Notes on a computed minibinder for the flagellar protein FliJ

The surface in question lies on FliJ from Ralstonia pickettii, a protein associated with the bacterial flagellar export machinery. The binder covers two helical stretches of it and the short loop between them. This surface is mixed: small and greasy side chains run alongside polar ones, with several positive charges toward the loop and beyond it. Every structure and every effect described below was computed, and none was measured.

The target sequence, which may be one domain of the protein, is: MDELLRALASLQRSVVETETGLERLRAQYKDQSRAAADAAKMRLDVNAYRQGLRWLTALQAVMQEENAKLQALLEERVEVQAAYVTQQQKLDAMDQHRDDCIADYALEQSRRASAQADQDWIMRQGQPMLGADV

The starting binder, a 64-residue chain of four helices, is: SLKEKISKWSPEQVKSRAKDDVDLIKEMISKAEDEELKKELKKLRKQAKAAGESPEALINFLYS

Computed backbone of the complex, before any changes:
Amino acid sequence: MDELLRALASLQRSVVETETGLERLRAQYKDQSRAAADAAKMRLDVNAYRQGLRWLTALQAVMQEENAKLQALLEERVEVQAAYVTQQQKLDAMDQHRDDCIADYALEQSRRASAQADQDWIMRQGQPMLGADV
Amino acid sequence: SLKEKISKWSPEQVKSRAKDDVDLIKEMISKAEDEELKKELKKLRKQAKAAGESPEALINFLYS
């Protein structure tokens, strides 16, 4: 049980870190794309422009890789969450069985106490009280 | 390397990248103040559009 909760916590941290990184990359891409468009206002340095495109393409490739990592983490989180639910259901069933056993034991003890009381009553019925009054 | 990564891209990824490049160049044309610059950018737009045909075309465009 604790291992599953620890795994979920670790996965959640990884998901948040990856999402945060993707937000940063998207902002960087937007800023650099805008800068590239603005730089060509008066003239075009073709070599510098193509270098900028290579940089934007490399950034996009990193974003694609991080998005794939995020999707894999989300799938793993679904699997671990399902395992946690299954384990909780198993533990609940074990607790119910334990409670049933406790109830059966308590009922059996009540039956034994009732049987002893009946037996004691029968023994007293077998002999009349011998009065000594006197 | 970037070339190795691009060579493994799907046709959809290549076309999407090329479309982004075409869109960027369209924005540059709209901002350009000089007609000779616009002509140069229109030539680049055609090259960027053709780069969407294959990973090799995109690589050639980026590194030419």
């Amino acid at each position: 049980m604790d291992e599953l909760l620890r795994a979920l916590a670790s996965l959640q941290r990884s998901v948040v870190e990856t999402e945060t990184g993707l937000e940063r990359l998207r902002a960087q891409y937007k800023d650099q794309s805008r800068a590239a468009a603005d730089a060509a206002k008066m003239r075009l340095d073709v070599n510098a422009y193509r270098q900028g495109l290579r940089w934007l393409t490399a950034l996009q490739a990193v974003m694609q890789e991080e998005n794939a990592k995020l999707q894999a983490l989300l799938e793993e989180r679904v699997e671990v969450q399902a395992a946690y639910v299954t384990q909780q259901q198993k533990l609940d069933a074990m607790d119910q069985h334990r409670d049933d056993c406790i109830a059966d034991y308590a009922l059996e003890q009540s039956r034994r106490a009732s049987a002893q009381a009946d037996q004691d009553w029968i023994m007293r019925q077998g002999q009349p009280m011998l009065g000594a009054d006197v | 390397s970037l070339k190795e990564k691009i060579s493994k891209w799907s046709p959809e990824q290549v076309k999407s990248r090329a479309k982004d490049d075409v869109d960027l160049i369209k924005e540059m044309i709209s901002k350009a103040e000089d007609e000779e610059l616009k002509k140069e950018l229109k030539k680049l737009r055609k090259q960027a559009k053709a780069a969407g045909e294959s990973p090799e075309a995109l690589i050639n465009f980026l590194y030419s």

On the target, the covered residues run from Y29 to K41 in the first helical stretch, through M42, R43 and L44 in the loop, and from V46 to E65 in the second stretch. In the starting model, the binder's L2, I6, W9 and R17 packed around the target's T57, while its D21, F61 and L62 packed on the target's L53. Around these lay polar contacts, such as binder K5 with target E65 and binder K31 with target D38. Each design below altered the baseline, meaning the best binder so far, which at first was the starting sequence.

The first design carried the edit E33Q. E33 sits in the loop after the binder's second helix, where it made only slight contact with the target's K41. The edit was predicted to destabilize the complex severely, and the model could no longer place the binder with confidence, so the baseline stayed. Glutamine is close to glutamate in size but has no negative charge, and that loss near a lysine may have hurt. So slight a contact does not explain so large a drop, however.

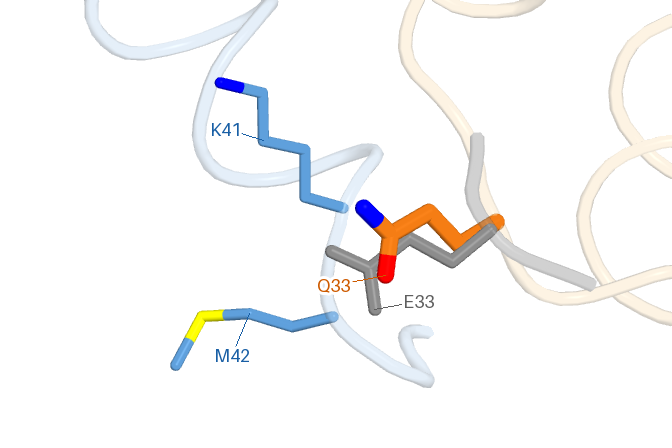
Close-up of E33Q, with the old side chain gray, the new one orange, and the target's K41 and M42 blue. These views use one predicted model apiece and draw its polar contacts as dashes; only those that persist from model to model count as bonds in the text.

The next design paired I6H, in the first helix, with R17K, in the second. I6 packed on the target's T57; R17 packed there too and hydrogen-bonded to the target's Y29 and Q60. Together the edits ranked far lower in silico, with no trustworthy placement of the binder, and the baseline was kept. Histidine is more polar than isoleucine, and lysine has fewer hydrogen-bonding groups than arginine, so either edit could have contributed. The pair cannot be separated.

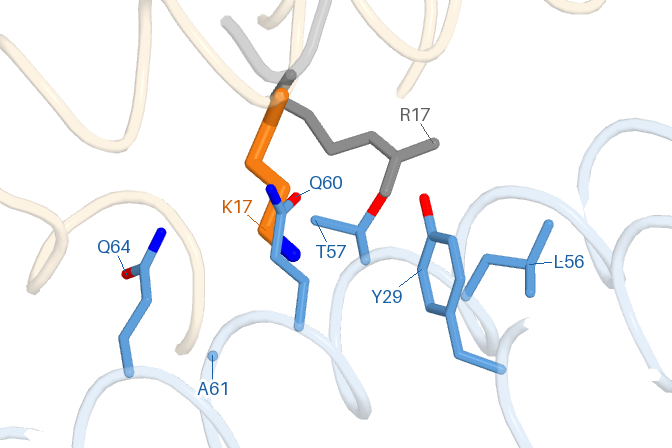
Close-up of R17K, the variant laid onto the earlier design's pose, with the target's Y29, L56, T57, Q60, A61 and Q64.

F61Y came next, in the last helix. F61 packed its ring on the target's L53, and its backbone hydrogen-bonded to the target's R50. By the model, the edited binder was far less likely to bind, and its position on the target became uncertain. The baseline did not change. Tyrosine keeps the aromatic ring but adds a polar hydroxyl, which probably suits a greasy contact with leucine less well.

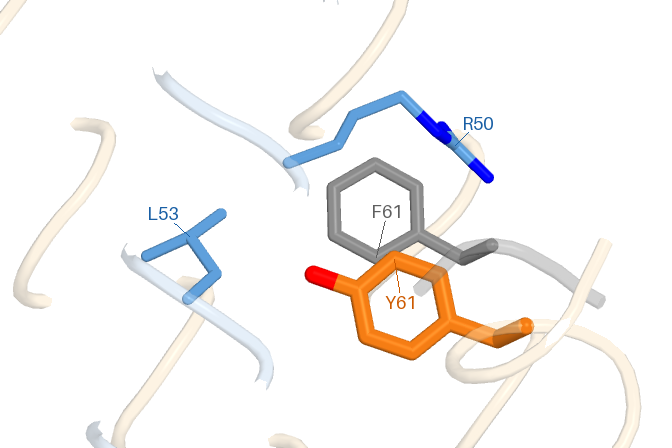
Close-up of F61Y, with the target's R50 and L53.

The following design combined A32P, in the loop after the second helix, with L37F, in the third helix. A32 had no steady contact with the target, and L37 only grazed A40, M42, R43 and L44. The design underperformed the baseline in silico by a wide margin, again without a reliable pose, and was dropped. Proline restricts the backbone, which might have disturbed the loop, but this design alone cannot say which edit did the damage.

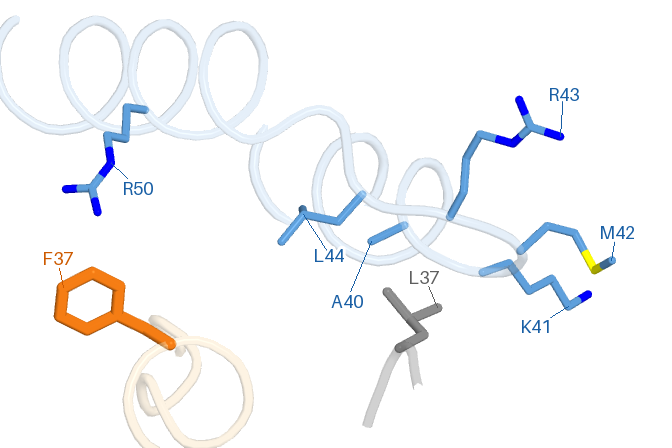
Close-up of L37F, the variant laid onto the earlier design's pose, with the target's A40, K41, M42, R43, L44 and R50.

L37F then appeared with a different partner, E27Y, in the second helix. E27 packed on the target's A37, while L37 made the same marginal contacts as before. Predicted binding was about level with the baseline, which was retained. Y27 still packed on A37, and F37 now packed on A40, R43, L44 and Y49, but the binder's K31 lost its salt bridge with the target's D38. The larger aromatic surface may have offset that loss. L37F was tolerated here, so suspicion in the previous design shifts toward A32P, without proof.

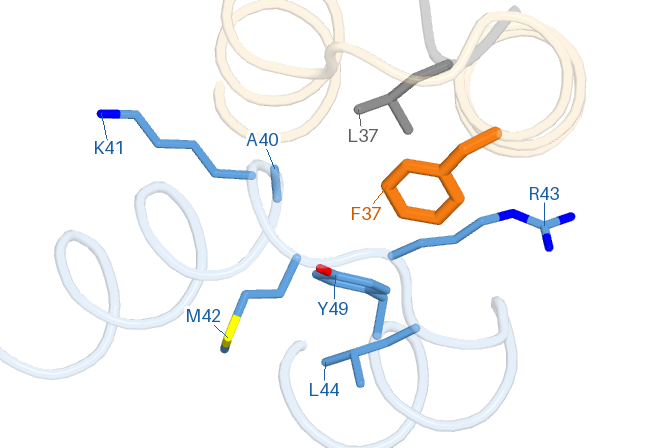
Close-up of L37F in the design with E27Y, showing the target's A40, K41, M42, R43, L44 and Y49.

Two more second-helix positions were edited together next: K19Q and K26E. Neither lysine had a steady contact with the target. The design outperformed the baseline in silico and became the new baseline. The new glutamine and glutamate made no steady target contact either, so the interface does not explain the gain. The edits did make the binder less positive, which may have eased repulsion from the target's lysines and arginines. The credit belongs to the pair.

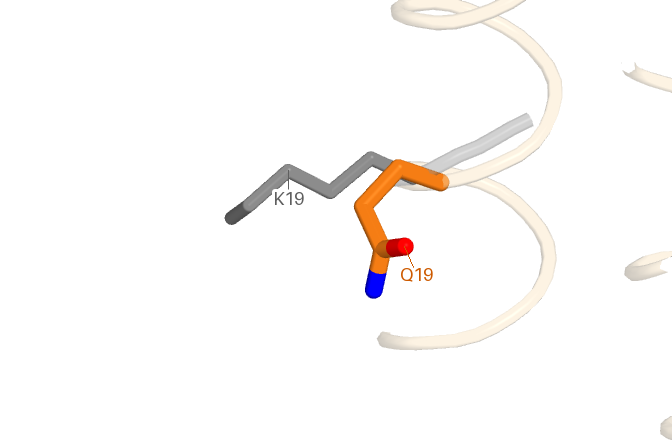
Close-up of K19Q, where no target residue is close enough to be drawn.

I6M returned to the first helix, where I6 packed on the target's T57. Predicted binding was weaker, and the baseline stood. M6 still packed on T57, but elsewhere the binder's D34 lost its salt bridge with the target's R43, and L37 exchanged packing on Y49 for packing on L44. Methionine is longer and more flexible than isoleucine, which may make it a poorer fit here.

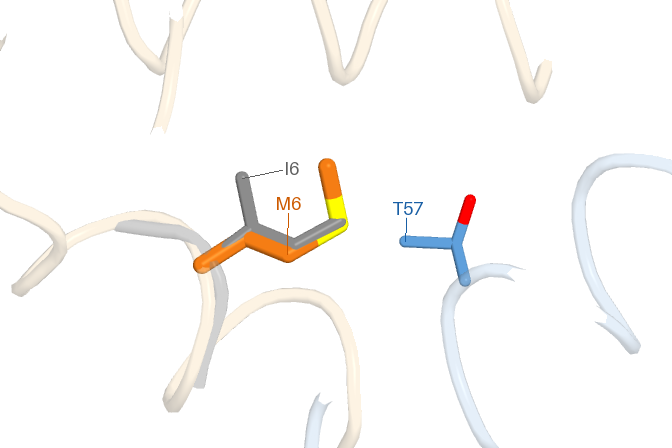
Close-up of I6M, with the target's T57.

D21N changed a second-helix residue that packed on the target's L53. The edit was predicted to stabilize the complex, and it was carried forward as the new baseline. N21 kept the contact with L53, and the binder's L24 and I25 now packed there as well, while K31 packed on the target's K41. In exchange, I6 lost its packing on T57 and L44 its packing on R50. Asparagine is nearly the same size as aspartate but uncharged, and a neutral group is probably easier to place against leucine.

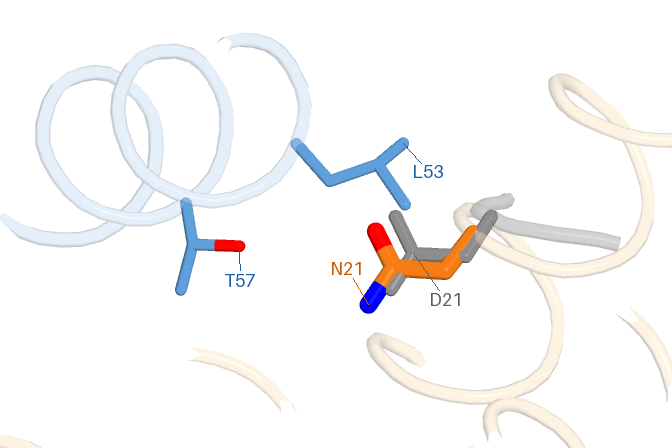
Close-up of D21N, with the target's L53 and T57.

Q13E, near the start of the second helix, altered a side chain that hydrogen-bonded to the target's Q64. The design ranked level with the baseline, which remained in place. E13 only brushed Q64, and the binder's R17 lost its hydrogen bonds to Y29 and T57 along with its packing on T57. K5 gained packing on A61, and L24 on S33. These gains may have made up for the losses, since the added negative charge brought no visible contact of its own.

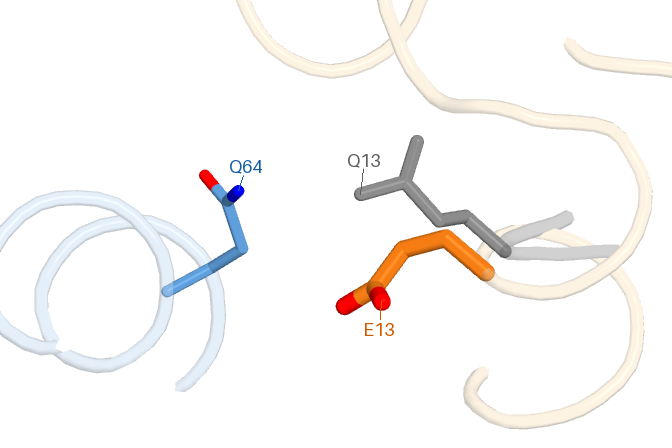
Close-up of Q13E, with the target's Q64.

Next came L44A, in the third helix, together with L62G, in the fourth. L44 packed on the target's V46. L62 packed on L53, R54 and T57, and its backbone hydrogen-bonded to R54. The pair was predicted to destabilize the complex, and the baseline held. G62 kept only the backbone hydrogen bond, while A44 packed on Y49 instead of V46. The binder's L2 and W9 also lost their packing on T57, and N21 its packing on L53, despite a few new contacts elsewhere. Both edits removed greasy surface, a likely cost, though its division between them is unknown.

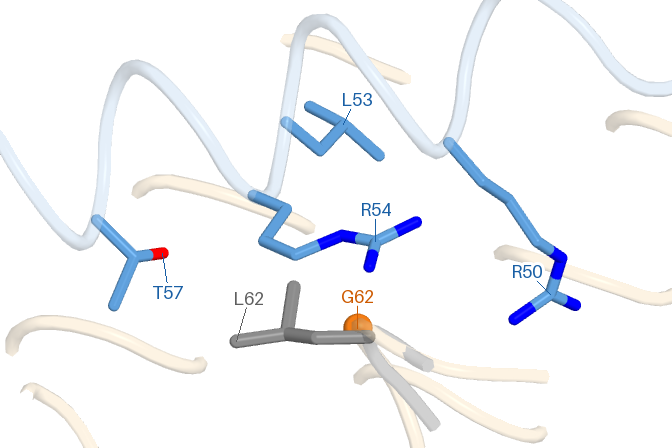
Close-up of L62G, with the target's R50, L53, R54 and T57.

L24Y, in the second helix, replaced a leucine that packed on the target's A37 and L53. This design ranked lower than the baseline and was set aside. Y24 gained hydrogen bonds to the backbone of S33 and A37 and packed on S33, L53 and L56. Nearby, however, E27 lost its packing on A37, and M28 lost its packing on A36 and A40. The bulkier tyrosine may have crowded out these neighbors, at a cost its new hydrogen bonds did not repay.

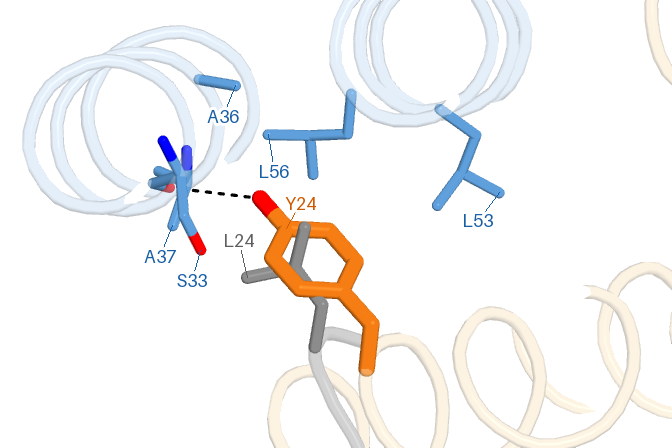
Close-up of L24Y, with the target's S33, A36, A37, L53 and L56.

K5H changed a first-helix lysine that packed on the target's E65 and formed a salt bridge with it. The model saw no real difference in binding, so the baseline carried on. H5 packed on A61 and E65 and hydrogen-bonded to E65. W9 gained a hydrogen bond to Q64 and packing on it, while R17 lost its packing on Q60. A polar histidine that can still hydrogen-bond to the glutamate seems an adequate stand-in for lysine.

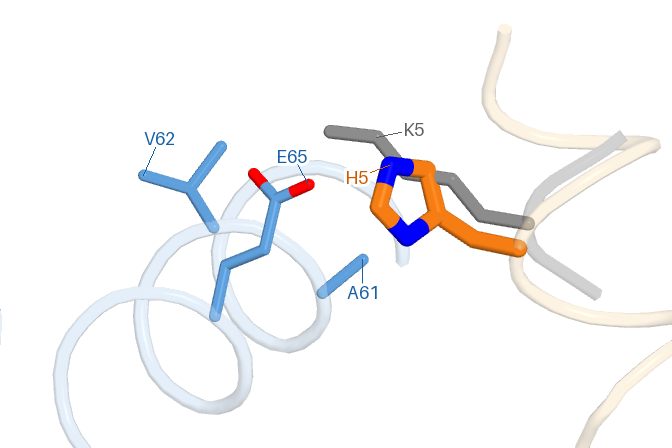
Close-up of K5H, with the target's A61, V62 and E65.

With Y63Q, the edit fell in the last helix, where Y63 packed on the target's R54. Predicted binding barely moved, and the baseline was unchanged. Q63 had no steady target contact, and the neighboring L62 lost its backbone hydrogen bond to R54. K5 picked up packing on A61, and W9 a hydrogen bond to Q64 and packing on it. Those gains may have covered the loss of the aromatic side chain.

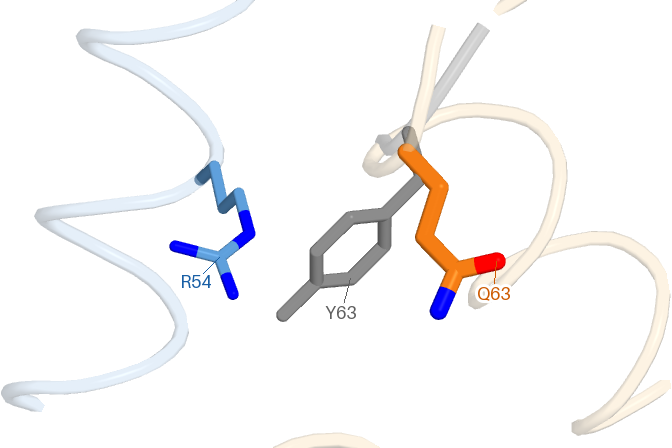
Close-up of Y63Q, with the target's R54.

Q47K, in the third helix, replaced a glutamine that hydrogen-bonded to the target's R50. The design performed on a par with the baseline in silico, and the baseline was kept. K47 placed a positive charge close to the positive R50, which should be unfavorable. The contacts do not show what compensated for it.

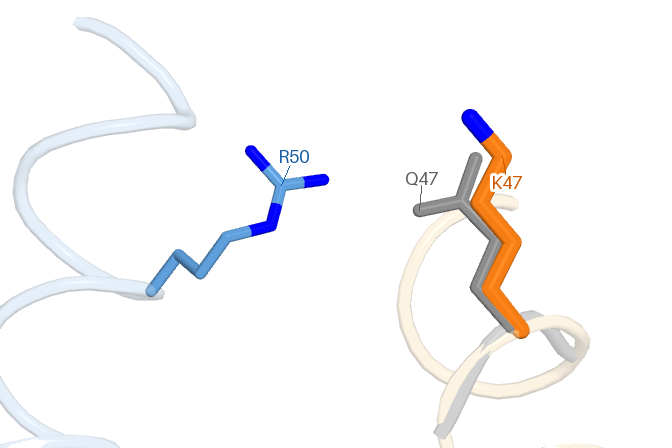
Close-up of Q47K, with the target's R50.

The next design joined L2K, in the first helix, to L62D, in the fourth. L2 packed on the target's T57 and A58; L62 packed on L53, R54 and T57, with its backbone hydrogen-bonded to R54. The model rated the double edit far less likely to bind, and the baseline survived. The binder settled in a different pose, in which neither K2 nor D62 had a steady target contact. Swapping two greasy side chains for charged ones probably removed packing that held the original pose, but the two effects cannot be told apart.

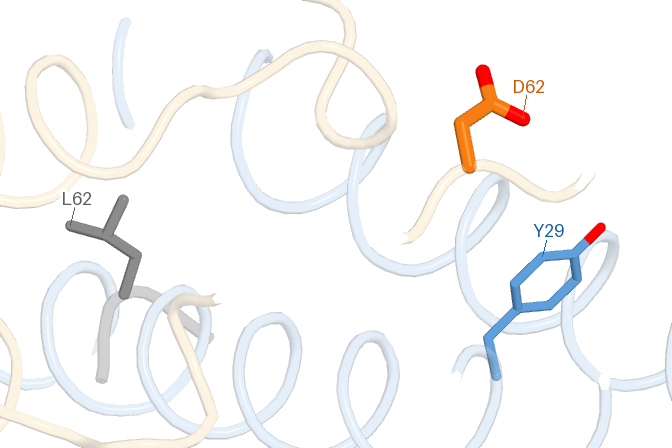
Close-up of L62D, the old binder laid onto the new pose, with the target's Y29.

K31M, in the second helix, was then combined with S64D, at the binder's last residue. K31 packed on the target's A37 and K41 and formed a salt bridge with D38, while S64 hydrogen-bonded to R50. The pair matched the baseline in predicted binding and did not replace it. M31 packed on A37, D38 and K41 without the salt bridge, and D64 packed on R50 and formed a new one. One charge pairing was lost and another gained, so the two edits may have balanced.

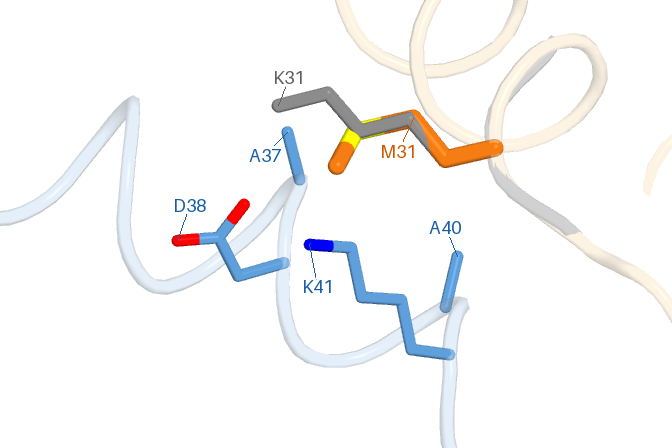
Close-up of K31M, with the target's A37, D38, A40 and K41.

E33W and F61I followed as a pair. E33, in the loop, made only slight contact with the target's A40, while F61 packed on L53 and hydrogen-bonded through its backbone to R50. Together they were predicted to destabilize the complex greatly, with no dependable pose, and the baseline stayed. Tryptophan is bulky and uncharged, and isoleucine has no aromatic ring. Either change may matter, and the design does not apportion the blame.

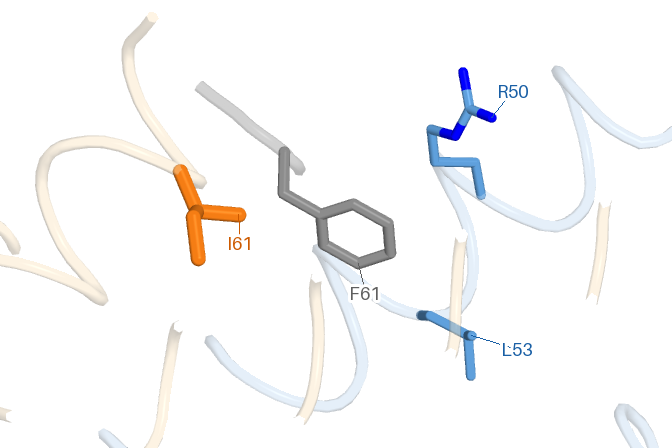
Close-up of F61I, with the target's R50 and L53.

D20G removed a second-helix side chain that hydrogen-bonded to the target's Q60. There was no meaningful change in predicted binding, and the baseline remained. G20 had no steady target contact. Glycine has no side chain to replace the lost hydrogen bond, so that bond probably contributed little to the prediction.

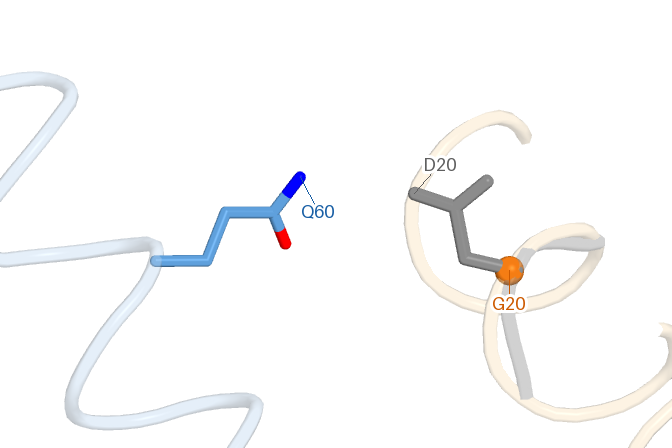
Close-up of D20G, with the target's Q60.

The last edit was E27L, in the second helix, where E27 packed on the target's A37. The design tied with the baseline in silico and was not carried forward. L27 packed on A37 just as the glutamate had. A small alanine may offer too little surface for a greasier partner to gain much.

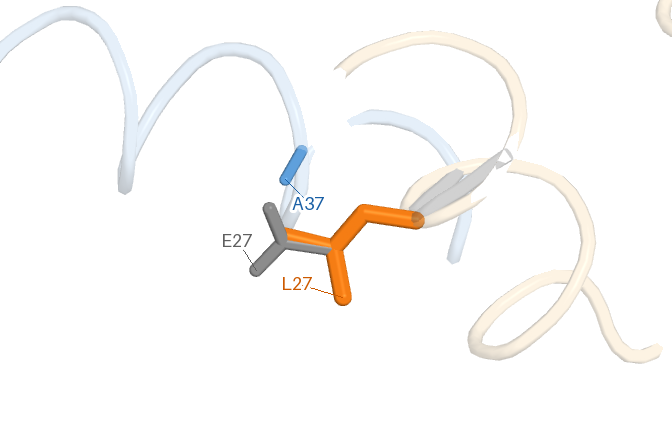
Close-up of E27L, with the target's A37.

The overall best was therefore the starting binder with K19Q, K26E and D21N, and its predicted binding was far stronger than that of the start. Its sequence is: SLKEKISKWSPEQVKSRAQDNVDLIEEMISKAEDEELKKELKKLRKQAKAAGESPEALINFLYS

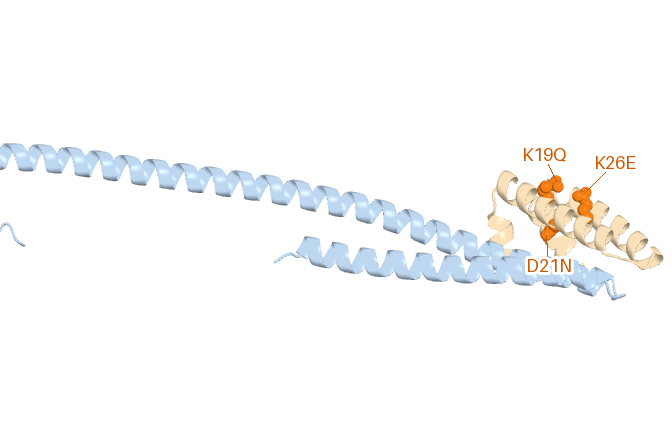
The whole final complex, with the target pale blue, the binder pale orange, and the side chains that differ from the start shown as orange spheres.

What does this target want from a binder? The predictions favor greasy side chains against the target's L53 and T57. Phenylalanine at binder position 61 looked especially important: tyrosine failed there alone, and isoleucine failed alongside E33W. Leucine at position 24 was preferred to tyrosine, and isoleucine at position 6 to methionine. Leucines at 2, 44 and 62 also look worth keeping, though they were tested only in pairs. At position 21, also against L53, neutral asparagine was favored over charged aspartate.

Position 33 favored glutamate, but its slight contacts leave the reason open. Away from the interface, fewer positive charges at 19 and 26 helped as a pair, perhaps because the target carries several of its own. The polar rim was more forgiving: single edits at 5, 13, 20, 27, 47 and 63 made little predicted difference, as did the pair at 31 and 64. R17 made many polar contacts and is sensibly kept, although its only edit came with I6H.

The things to avoid, then, are polar or shrunken replacements in the greasy core, changes to E33, and, more tentatively, proline at 32. The wider lesson is that a new contact is not automatically a gain. L24Y added hydrogen bonds and still ranked lower, while K19Q and K26E touched nothing on the target and together ranked higher.